# Edits to an antibody Fv against a GlxA family transcriptional regulator

The target is an Acidobacteriaceae GlxA family transcriptional regulator with an amidase domain, and the sequence shown may be just one domain of it.

Target sequence: MRTLERAFIEEFGKSMFQCQVDARLAFAQTLLRWMPPPKISVVASMLGYDEPRDFHHFFEKHTGETPSAWGRKEREKAKLDIRLAAGSDELF

Starting heavy (HC) and light (LC) chains, each numbered sequentially: VH: QVQLVQSGAEVKKPGASVKVSCKASGYTFTDYPINWVRQATGQGLEWMGWIIPENGYAGYAQKFQGRVTMTRNTSISTAYMELSSLRSEDTAVYYCARALAPIYPLVMLYWGQGTTVTVSS VL: QSVLTQPPSVSAAPGQKVTISCSGSSSNIGSDYVSWYQQLPGTAPKLLIYDNNERPSGIPDRFSGSKSGTSATLGITGLQTGDEADYYCGTKEKGYEVTEVFGGGTKLTVL

Predicted complex (target, then binder):
Amino acid sequence: MRTLERAFIEEFGKSMFQCQVDARLAFAQTLLRWMPPPKISVVASMLGYDEPRDFHHFFEKHTGETPSAWGRKEREKAKLDIRLAAGSDELF
Amino acid sequence: QVQLVQSGAEVKKPGASVKVSCKASGYTFTDYPINWVRQATGQGLEWMGWIIPENGYAGYAQKFQGRVTMTRNTSISTAYMELSSLRSEDTAVYYCARALAPIYPLVMLYWGQGTTVTVSS
Amino acid sequence: QSVLTQPPSVSAAPGQKVTISCSGSSSNIGSDYVSWYQQLPGTAPKLLIYDNNERPSGIPDRFSGSKSGTSATLGITGLQTGDEADYYCGTKEKGYEVTEVFGGGTKLTVL
Repeated sequence: MRTLERAFIEEFGKSMFQCQVDARLAFAQTLLRWMPPPKISVVASMLGYDEPRDFHHFFEKHTGETPSAWGRKEREKAKLDIRLAAGSDELF
Repeated sequence: QVQLVQSGAEVKKPGASVKVSCKASGYTFTDYPINWVRQATGQGLEWMGWIIPENGYAGYAQKFQGRVTMTRNTSISTAYMELSSLRSEDTAVYYCARALAPIYPLVMLYWGQGTTVTVSS
Repeated sequence: QSVLTQPPSVSAAPGQKVTISCSGSSSNIGSDYVSWYQQLPGTAPKLLIYDNNERPSGIPDRFSGSKSGTSATLGITGLQTGDEADYYCGTKEKGYEVTEVFGGGTKLTVL
């Protein structure tokens, strides 16, 4: 276990715990980008949080933003990117 | 050139299962959700469910909950839909469709050619 | 109801205009964006409109979409015989699960 943890860090450049955090954050961010996004309570439930406030704390800790603010910013950027692609070369 | 190529037609007996494959090419498979939609002859489109290929998370229409399983193999860029306990009413063309963009996971831009599943009673 | 209601059929002559309605509820069209799909005979559906009124690349501007309250409308001007197809609206159904619903479809006959 201790040797496996060090081998994991040497191979992947981060701890097993941090890989789990990164995967959970990536999934949350995928859901929050949706138009329209799921309710925050639904996002929390899909990620396995019993309490939405625990998801809020996790997300703010790792991104510095609330789920709602982060998601809105990303959706506005993505909508612009889709429109620019439609005007020049189409989305693949 | 985004392309979704589905497995060939299937003929099944009632009570059997069918597993339809959908091989994606021309884009990064894990970046876009895949939807599954079916259509019986002369009928409308019926959404069955979807999958996030990056992590394997799938969601299903209530009508199919308990009978459908959606999976994927990211190493070969292939999505799968398995429908069990088949009945004659499951006779339909089954489509896979890729989302327009990650922010529109249920907007279906690229469609497979369809897979005809016939359940003879 | 979670079912989106479309007229079963509409018809018009070449060059004319037609509209296809899609009626839903506050739990779907009233709270979510609408997409429209064209299905030519013997083919897979094709996306015509997303986000109520946006056209993907390759869709001519004679196809338009709009939404008001719990209803959506697809407009087609300058009808061509090649527009003969089935047309479906689609939207998210609000609920505990993330789900899509389609309308029953509208068969457009040109002439």

Every structure and binding effect described here is a computed prediction, not a measurement.

## Step 1: HC p.Asn55Phe

Does HC p.Asn55Phe, in CDR-H2, make predicted binding tighter, looser or the same? Tighter. The asparagine only grazes target Phe27, whereas phenylalanine rests against Ala26, Phe27 and Thr30 on a target helix. HC Ile52 also trades target Phe27 for Trp34. A nonpolar side chain probably suits this largely nonpolar patch better than an amide does. The edit is carried forward.

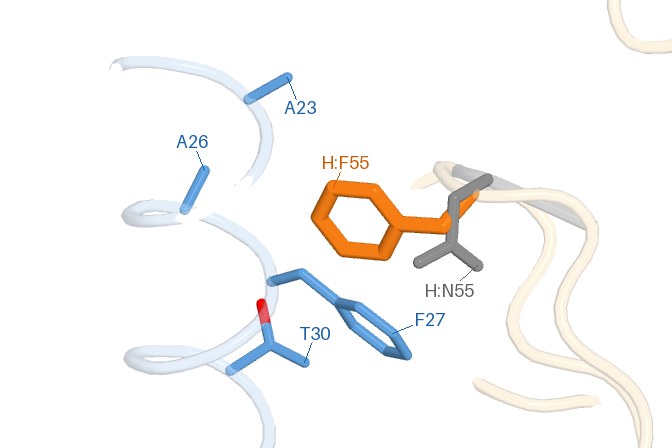
HC p.Asn55Phe, with the old side chain gray, the new one orange, and target Ala23, Ala26, Phe27 and Thr30 blue. Dashes in these pictures mark polar contacts in a single prediction; some don't hold up in repeat predictions, and the text doesn't count them.

## Step 2: HC p.Tyr104Val

What affinity change should we expect from HC p.Tyr104Val, in CDR-H3? None to speak of. Tyrosine lies against target Met35 and Ile82, while valine finds no lasting contact. LC Tyr33 leaves target Met35 and LC Asp51 loses its salt bridge to target Lys79, though HC Trp50 gains target Met46. The contacts do not explain why these losses cost so little. Tyrosine stays.

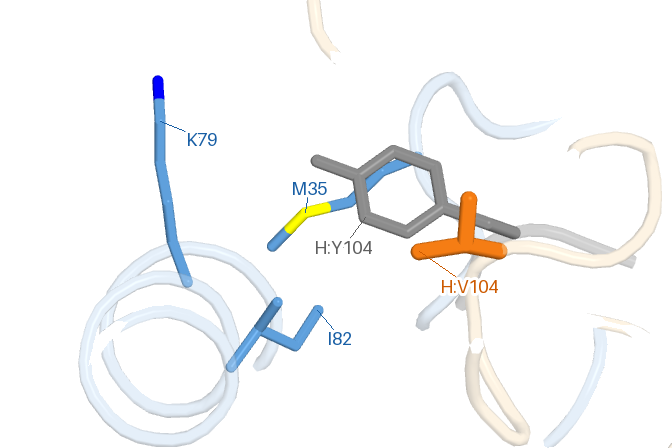
HC p.Tyr104Val beside target Met35, Lys79 and Ile82.

## Step 3: HC p.Tyr104Glu

Does HC p.Tyr104Glu favour or disfavour modelled binding? It strongly disfavours it. With glutamate, the antibody cannot be placed reliably on the target, so there are no new contacts to read. A plausible cause is the cost of stripping water from a carboxylate beside the nonpolar target residues Met35 and Ile82. The edit is dropped.

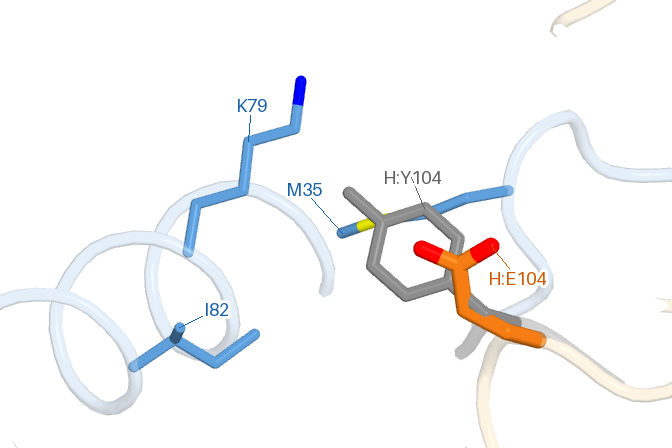
HC p.Tyr104Glu with target Met35, Lys79 and Ile82.

## Step 4: LC p.Asp32Arg

What is your verdict on LC p.Asp32Arg, in CDR-L1: tighter, looser or the same? Predicted binding is about the same. Aspartate just brushes Pro36 in a target loop, and the longer arginine leans on it. Elsewhere, LC Tyr96 gains target Val42 while HC Ile103 loses its packing against target Met35. Reversing the charge and extending the reach bring no clear benefit, so aspartate remains.

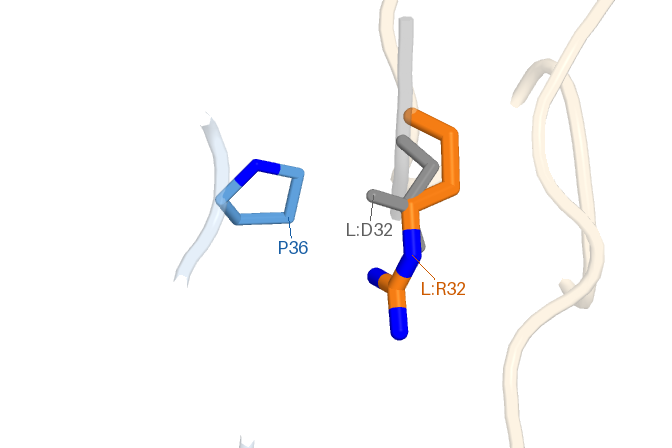
LC p.Asp32Arg next to target Pro36.

## Step 5: LC p.Asp32Tyr

How is affinity expected to change with LC p.Asp32Tyr? It increases. Tyrosine settles against target Pro36, which aspartate hardly reaches. LC Tyr33 gives up that proline, and HC Ile103 gains target Arg75. Since arginine also reaches Pro36 without helping, the benefit may come from the way a flat aromatic face fits a proline ring. This becomes the best design so far.

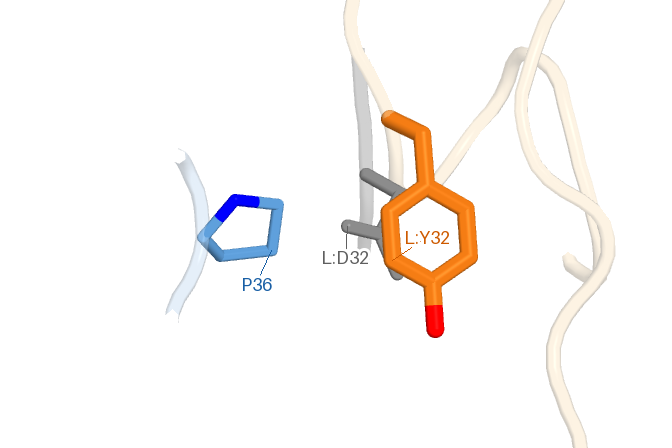
LC p.Asp32Tyr next to target Pro36.

## Step 6: HC p.Tyr104Leu

Would HC p.Tyr104Leu work for or against binding? Against it, by prediction. Leucine only skims target Met35 and Ile82, where tyrosine sits snugly. HC Ile103 loses target Arg75 and LC Ser57 loses target Ala86, although the HC Pro102 backbone gains a hydrogen bond to target Trp34. The still smaller valine is tolerated in step 2, so lost bulk alone cannot explain this. We keep tyrosine.

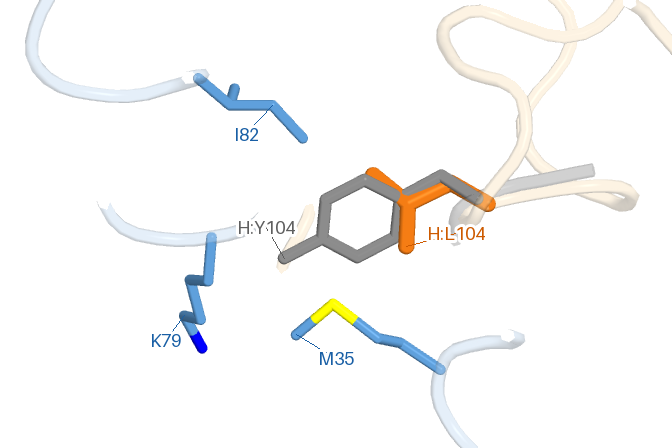
HC p.Tyr104Leu near target Met35, Lys79 and Ile82.

## Step 7: HC p.Ile103Gly

Is computed binding tighter, looser or unchanged with HC p.Ile103Gly, in CDR-H3? Looser. Isoleucine nestles among target Arg33, Arg75, Ala78, Lys79 and Ile82, and glycine retains only the backbone-to-backbone hydrogen bond with target Met35. The antibody shifts, LC Tyr33 leaves Met35, and the salt bridge from LC Glu54 to target Arg83 breaks. The isoleucine side chain seems to anchor the loop against the target's helices, and it stays.

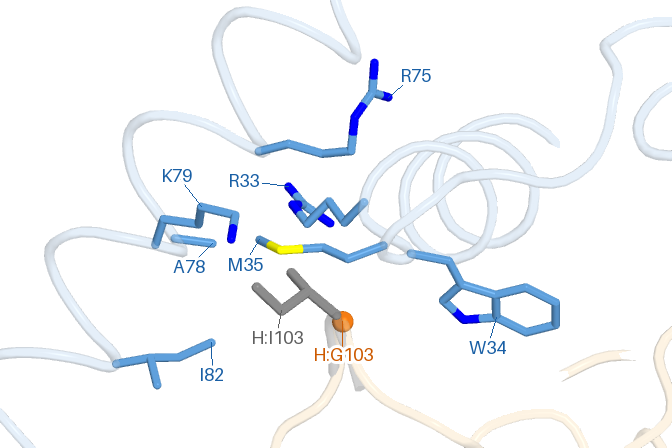
HC p.Ile103Gly among target Arg33, Trp34, Met35, Arg75, Ala78, Lys79 and Ile82.

## Step 8: LC p.Tyr32Phe

What is the expected affinity change for LC p.Tyr32Phe? Hardly any. Phenylalanine covers target Pro36 as tyrosine does. The two differ only by a hydroxyl, which suggests that the ring is the useful part. The best design so far keeps tyrosine.

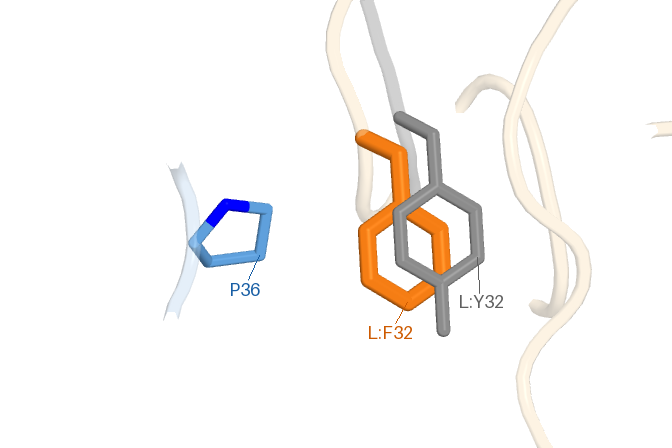
LC p.Tyr32Phe beside target Pro36.

## Step 9: HC p.Pro105Gln

Is binding favoured or disfavoured by HC p.Pro105Gln, in CDR-H3? It is heavily disfavoured in the prediction. Proline rests on target Trp34, and the glutamine variant gives no trustworthy arrangement of the complex. Proline both offers a nonpolar ring and restricts the backbone. Either property may matter, and this edit cannot separate them. Proline is retained.

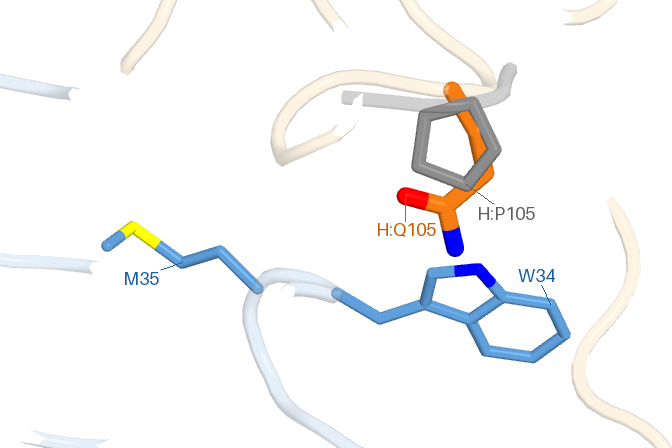
HC p.Pro105Gln with target Trp34 and Met35.

## Step 10: HC p.Phe55Val

Tighter, looser or the same for HC p.Phe55Val? Modelled binding is much the same. Valine holds on to target Phe27 but no longer reaches Ala26 or Thr30. Nonpolar contact with Phe27 may therefore matter more than covering the whole patch. Phenylalanine remains in place.

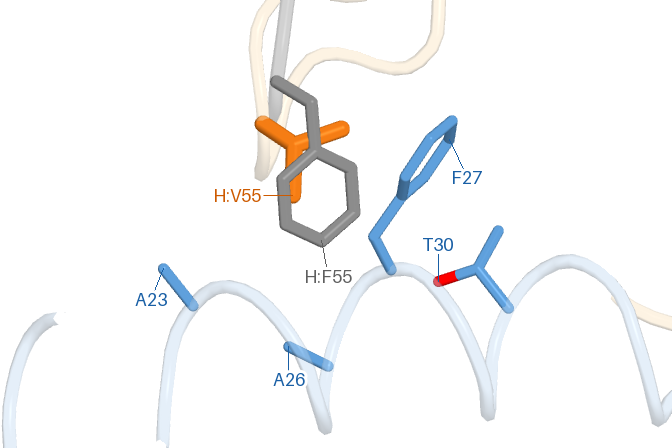
HC p.Phe55Val near target Ala23, Ala26, Phe27 and Thr30.

## Step 11: HC p.Val107Ile

What should HC p.Val107Ile, in CDR-H3, do to predicted affinity? Nothing of note. Neither side chain stays in touch with the target, so the extra carbon presumably has little to engage. HC Ile103 loses target Arg75 at no evident cost. The edit is not carried forward.

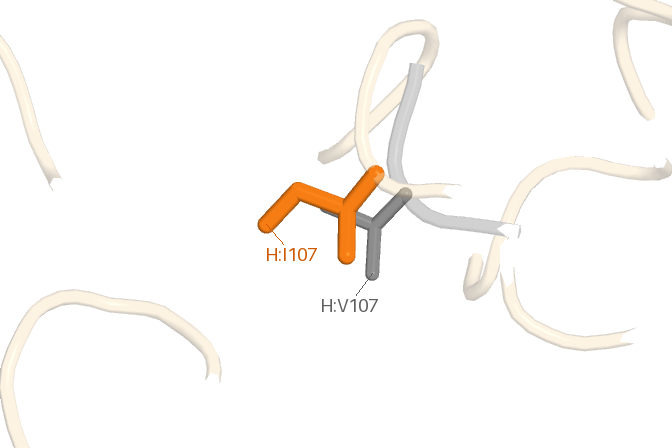
HC p.Val107Ile, with no target residue close enough to draw.

## Step 12: LC p.Glu54Arg

Does LC p.Glu54Arg, in CDR-L2, help or hinder computed binding? It hinders it. Glutamate forms a salt bridge with target Arg83, and arginine puts a positive charge beside that positive residue. HC Ile103 also loses target Arg75, but the same loss is harmless in step 11. Turning attraction into repulsion is the likelier cause. Glutamate stays.

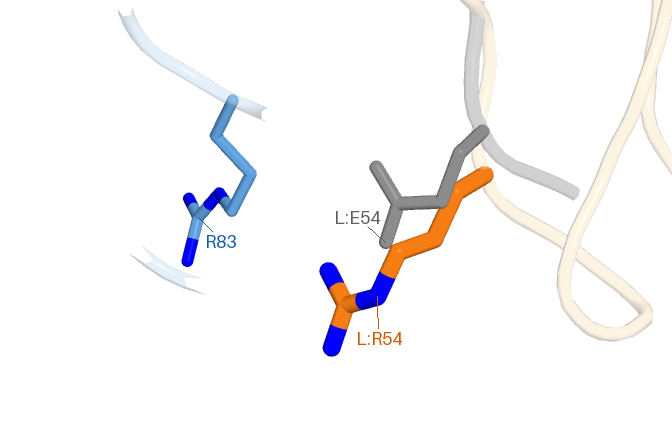
LC p.Glu54Arg beside target Arg83.

## Step 13: LC p.Glu97Leu

Will LC p.Glu97Leu, in CDR-L3, tighten binding, loosen it or leave it alone? It is predicted to tighten it. Glutamate has no settled partner on the target, whereas leucine meets target Pro38 and Met46. LC Lys92 also comes to rest on target Pro36. Leucine probably matches this nonpolar surface better than a charged group that prefers water. The edit joins the best design so far.

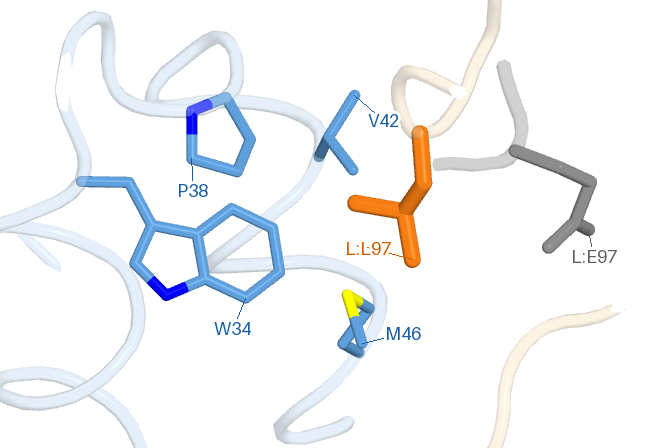
LC p.Glu97Leu with target Trp34, Pro38, Val42 and Met46.

## Step 14: HC p.Phe55Ile

What change in affinity is expected from HC p.Phe55Ile? No appreciable one. Like phenylalanine, isoleucine spans target Ala26, Phe27 and Thr30. LC Tyr96 gains target Met46, while HC Ile103 loses target Ile82 and LC Lys92 loses target Pro36. Together with the valine result, this suggests that the position needs nonpolar character more than a ring. We continue with phenylalanine.

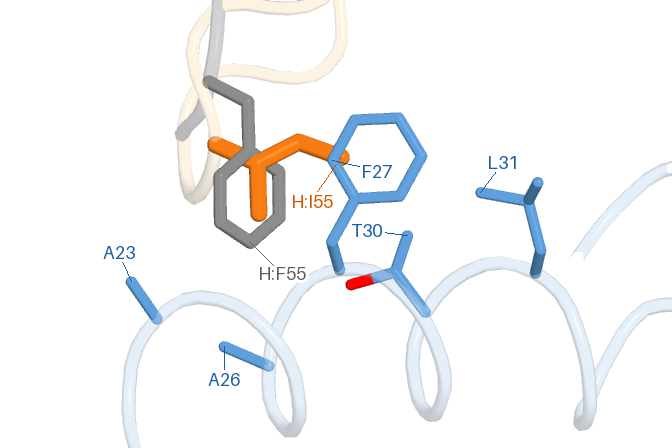
HC p.Phe55Ile alongside target Ala23, Ala26, Phe27, Thr30 and Leu31.

## Step 15: HC p.Leu109Tyr

Does HC p.Leu109Tyr, in CDR-H3, favour or disfavour predicted binding? It does neither. Leucine touches target Phe92, while tyrosine makes no consistent contact, and LC Ser57 picks up target Asp89. Contact with the very end of the target chain may be worth little, or the changes may offset each other. Leucine is kept.

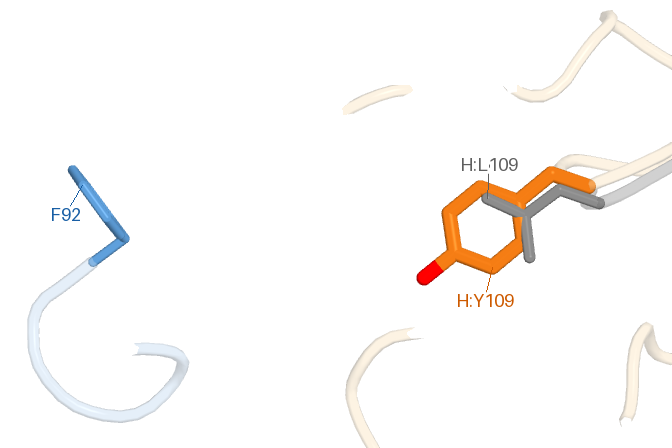
HC p.Leu109Tyr with target Phe92.

## Step 16: HC p.Tyr104Asp

How would you call HC p.Tyr104Asp: tighter, looser or the same? Far looser, in the model. Tyrosine's contacts with target Met35 and Ile82 give way to a complex too uncertain to interpret. Aspartate thus behaves like glutamate, and both fare much worse than valine or leucine, which points to negative charge as the main problem. The edit is set aside.

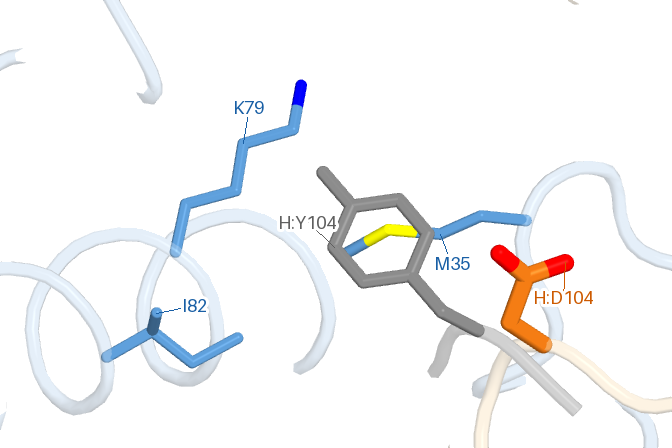
HC p.Tyr104Asp beside target Met35, Lys79 and Ile82.

## Step 17: LC p.Lys92Pro

Which way does expected affinity move with LC p.Lys92Pro, in CDR-L3? Up. Lysine touches target Pro36 and hydrogen-bonds to the backbone of target Met35. Proline keeps the Pro36 contact, and LC Tyr33 now supplies a hydrogen bond to that backbone. LC Val98 gains target Trp34 and Pro36, while LC Leu97 loses target Pro38 and Met46. Proline may help by shaping the loop and repositioning its neighbours. The edit is kept.

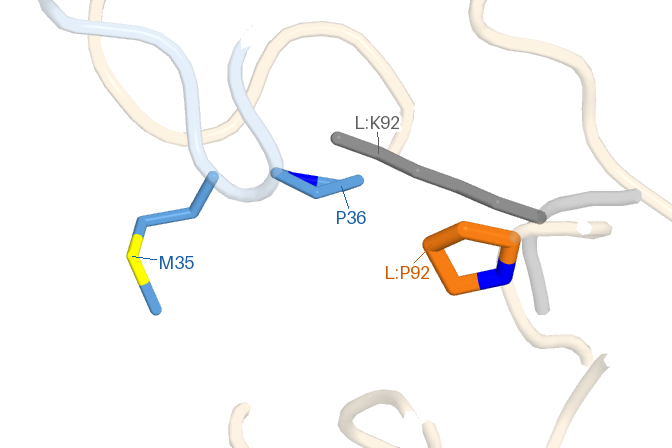
LC p.Lys92Pro near target Met35 and Pro36.

## The resulting design

The best design overall combines HC p.Asn55Phe with LC p.Asp32Tyr, p.Glu97Leu and p.Lys92Pro. It is predicted to bind far better than the starting design, and its interface is modelled with confidence.

Final sequences: VH: QVQLVQSGAEVKKPGASVKVSCKASGYTFTDYPINWVRQATGQGLEWMGWIIPEFGYAGYAQKFQGRVTMTRNTSISTAYMELSSLRSEDTAVYYCARALAPIYPLVMLYWGQGTTVTVSS VL: QSVLTQPPSVSAAPGQKVTISCSGSSSNIGSYYVSWYQQLPGTAPKLLIYDNNERPSGIPDRFSGSKSGTSATLGITGLQTGDEADYYCGTPEKGYLVTEVFGGGTKLTVL

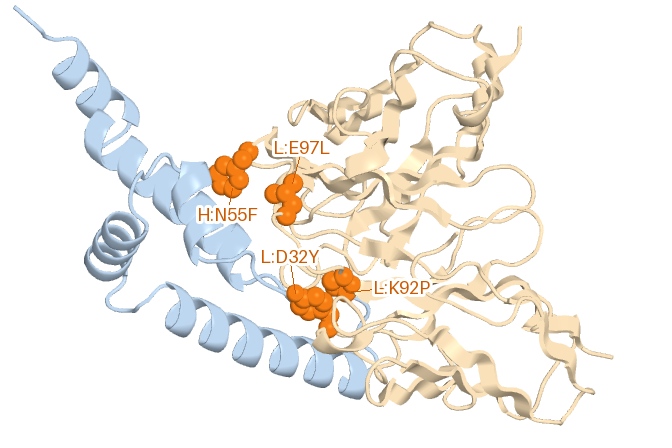
The whole final complex, with the target pale blue, the binder pale orange, and side chains that differ from the start as orange spheres.

## What does this target want from a binder?

The predictions favour rings and nonpolar side chains around the target loop from Trp34 to Pro38. HC Trp50, HC Ile52, HC Pro105 and LC Val98 gather on target Trp34. Target Pro36 suits tyrosine or phenylalanine at LC 32 and proline at LC 92, while the backbone of target Met35 hydrogen-bonds with LC Tyr33 and the HC Ile103 backbone. Leucine is preferred to glutamate at LC 97, although its direct contacts do not persist in the final model.

On the helix bearing target Phe27, the predictions favour a nonpolar residue at HC 55, where phenylalanine, isoleucine and valine fare alike. Toward target Arg75 through Arg83, they favour isoleucine at HC 103 and an acid at LC 54 facing Arg83. LC Asp51 also pairs with target Lys79, though no edit tests it directly. Tyrosine at HC 104 spans target Met35 and Ile82, and only valine matches it among the replacements tried.

The changes to avoid most are an acidic residue at HC 104 and glutamine in place of HC Pro105. Glycine at HC 103, leucine at HC 104 and arginine at LC 54 also lower predicted affinity.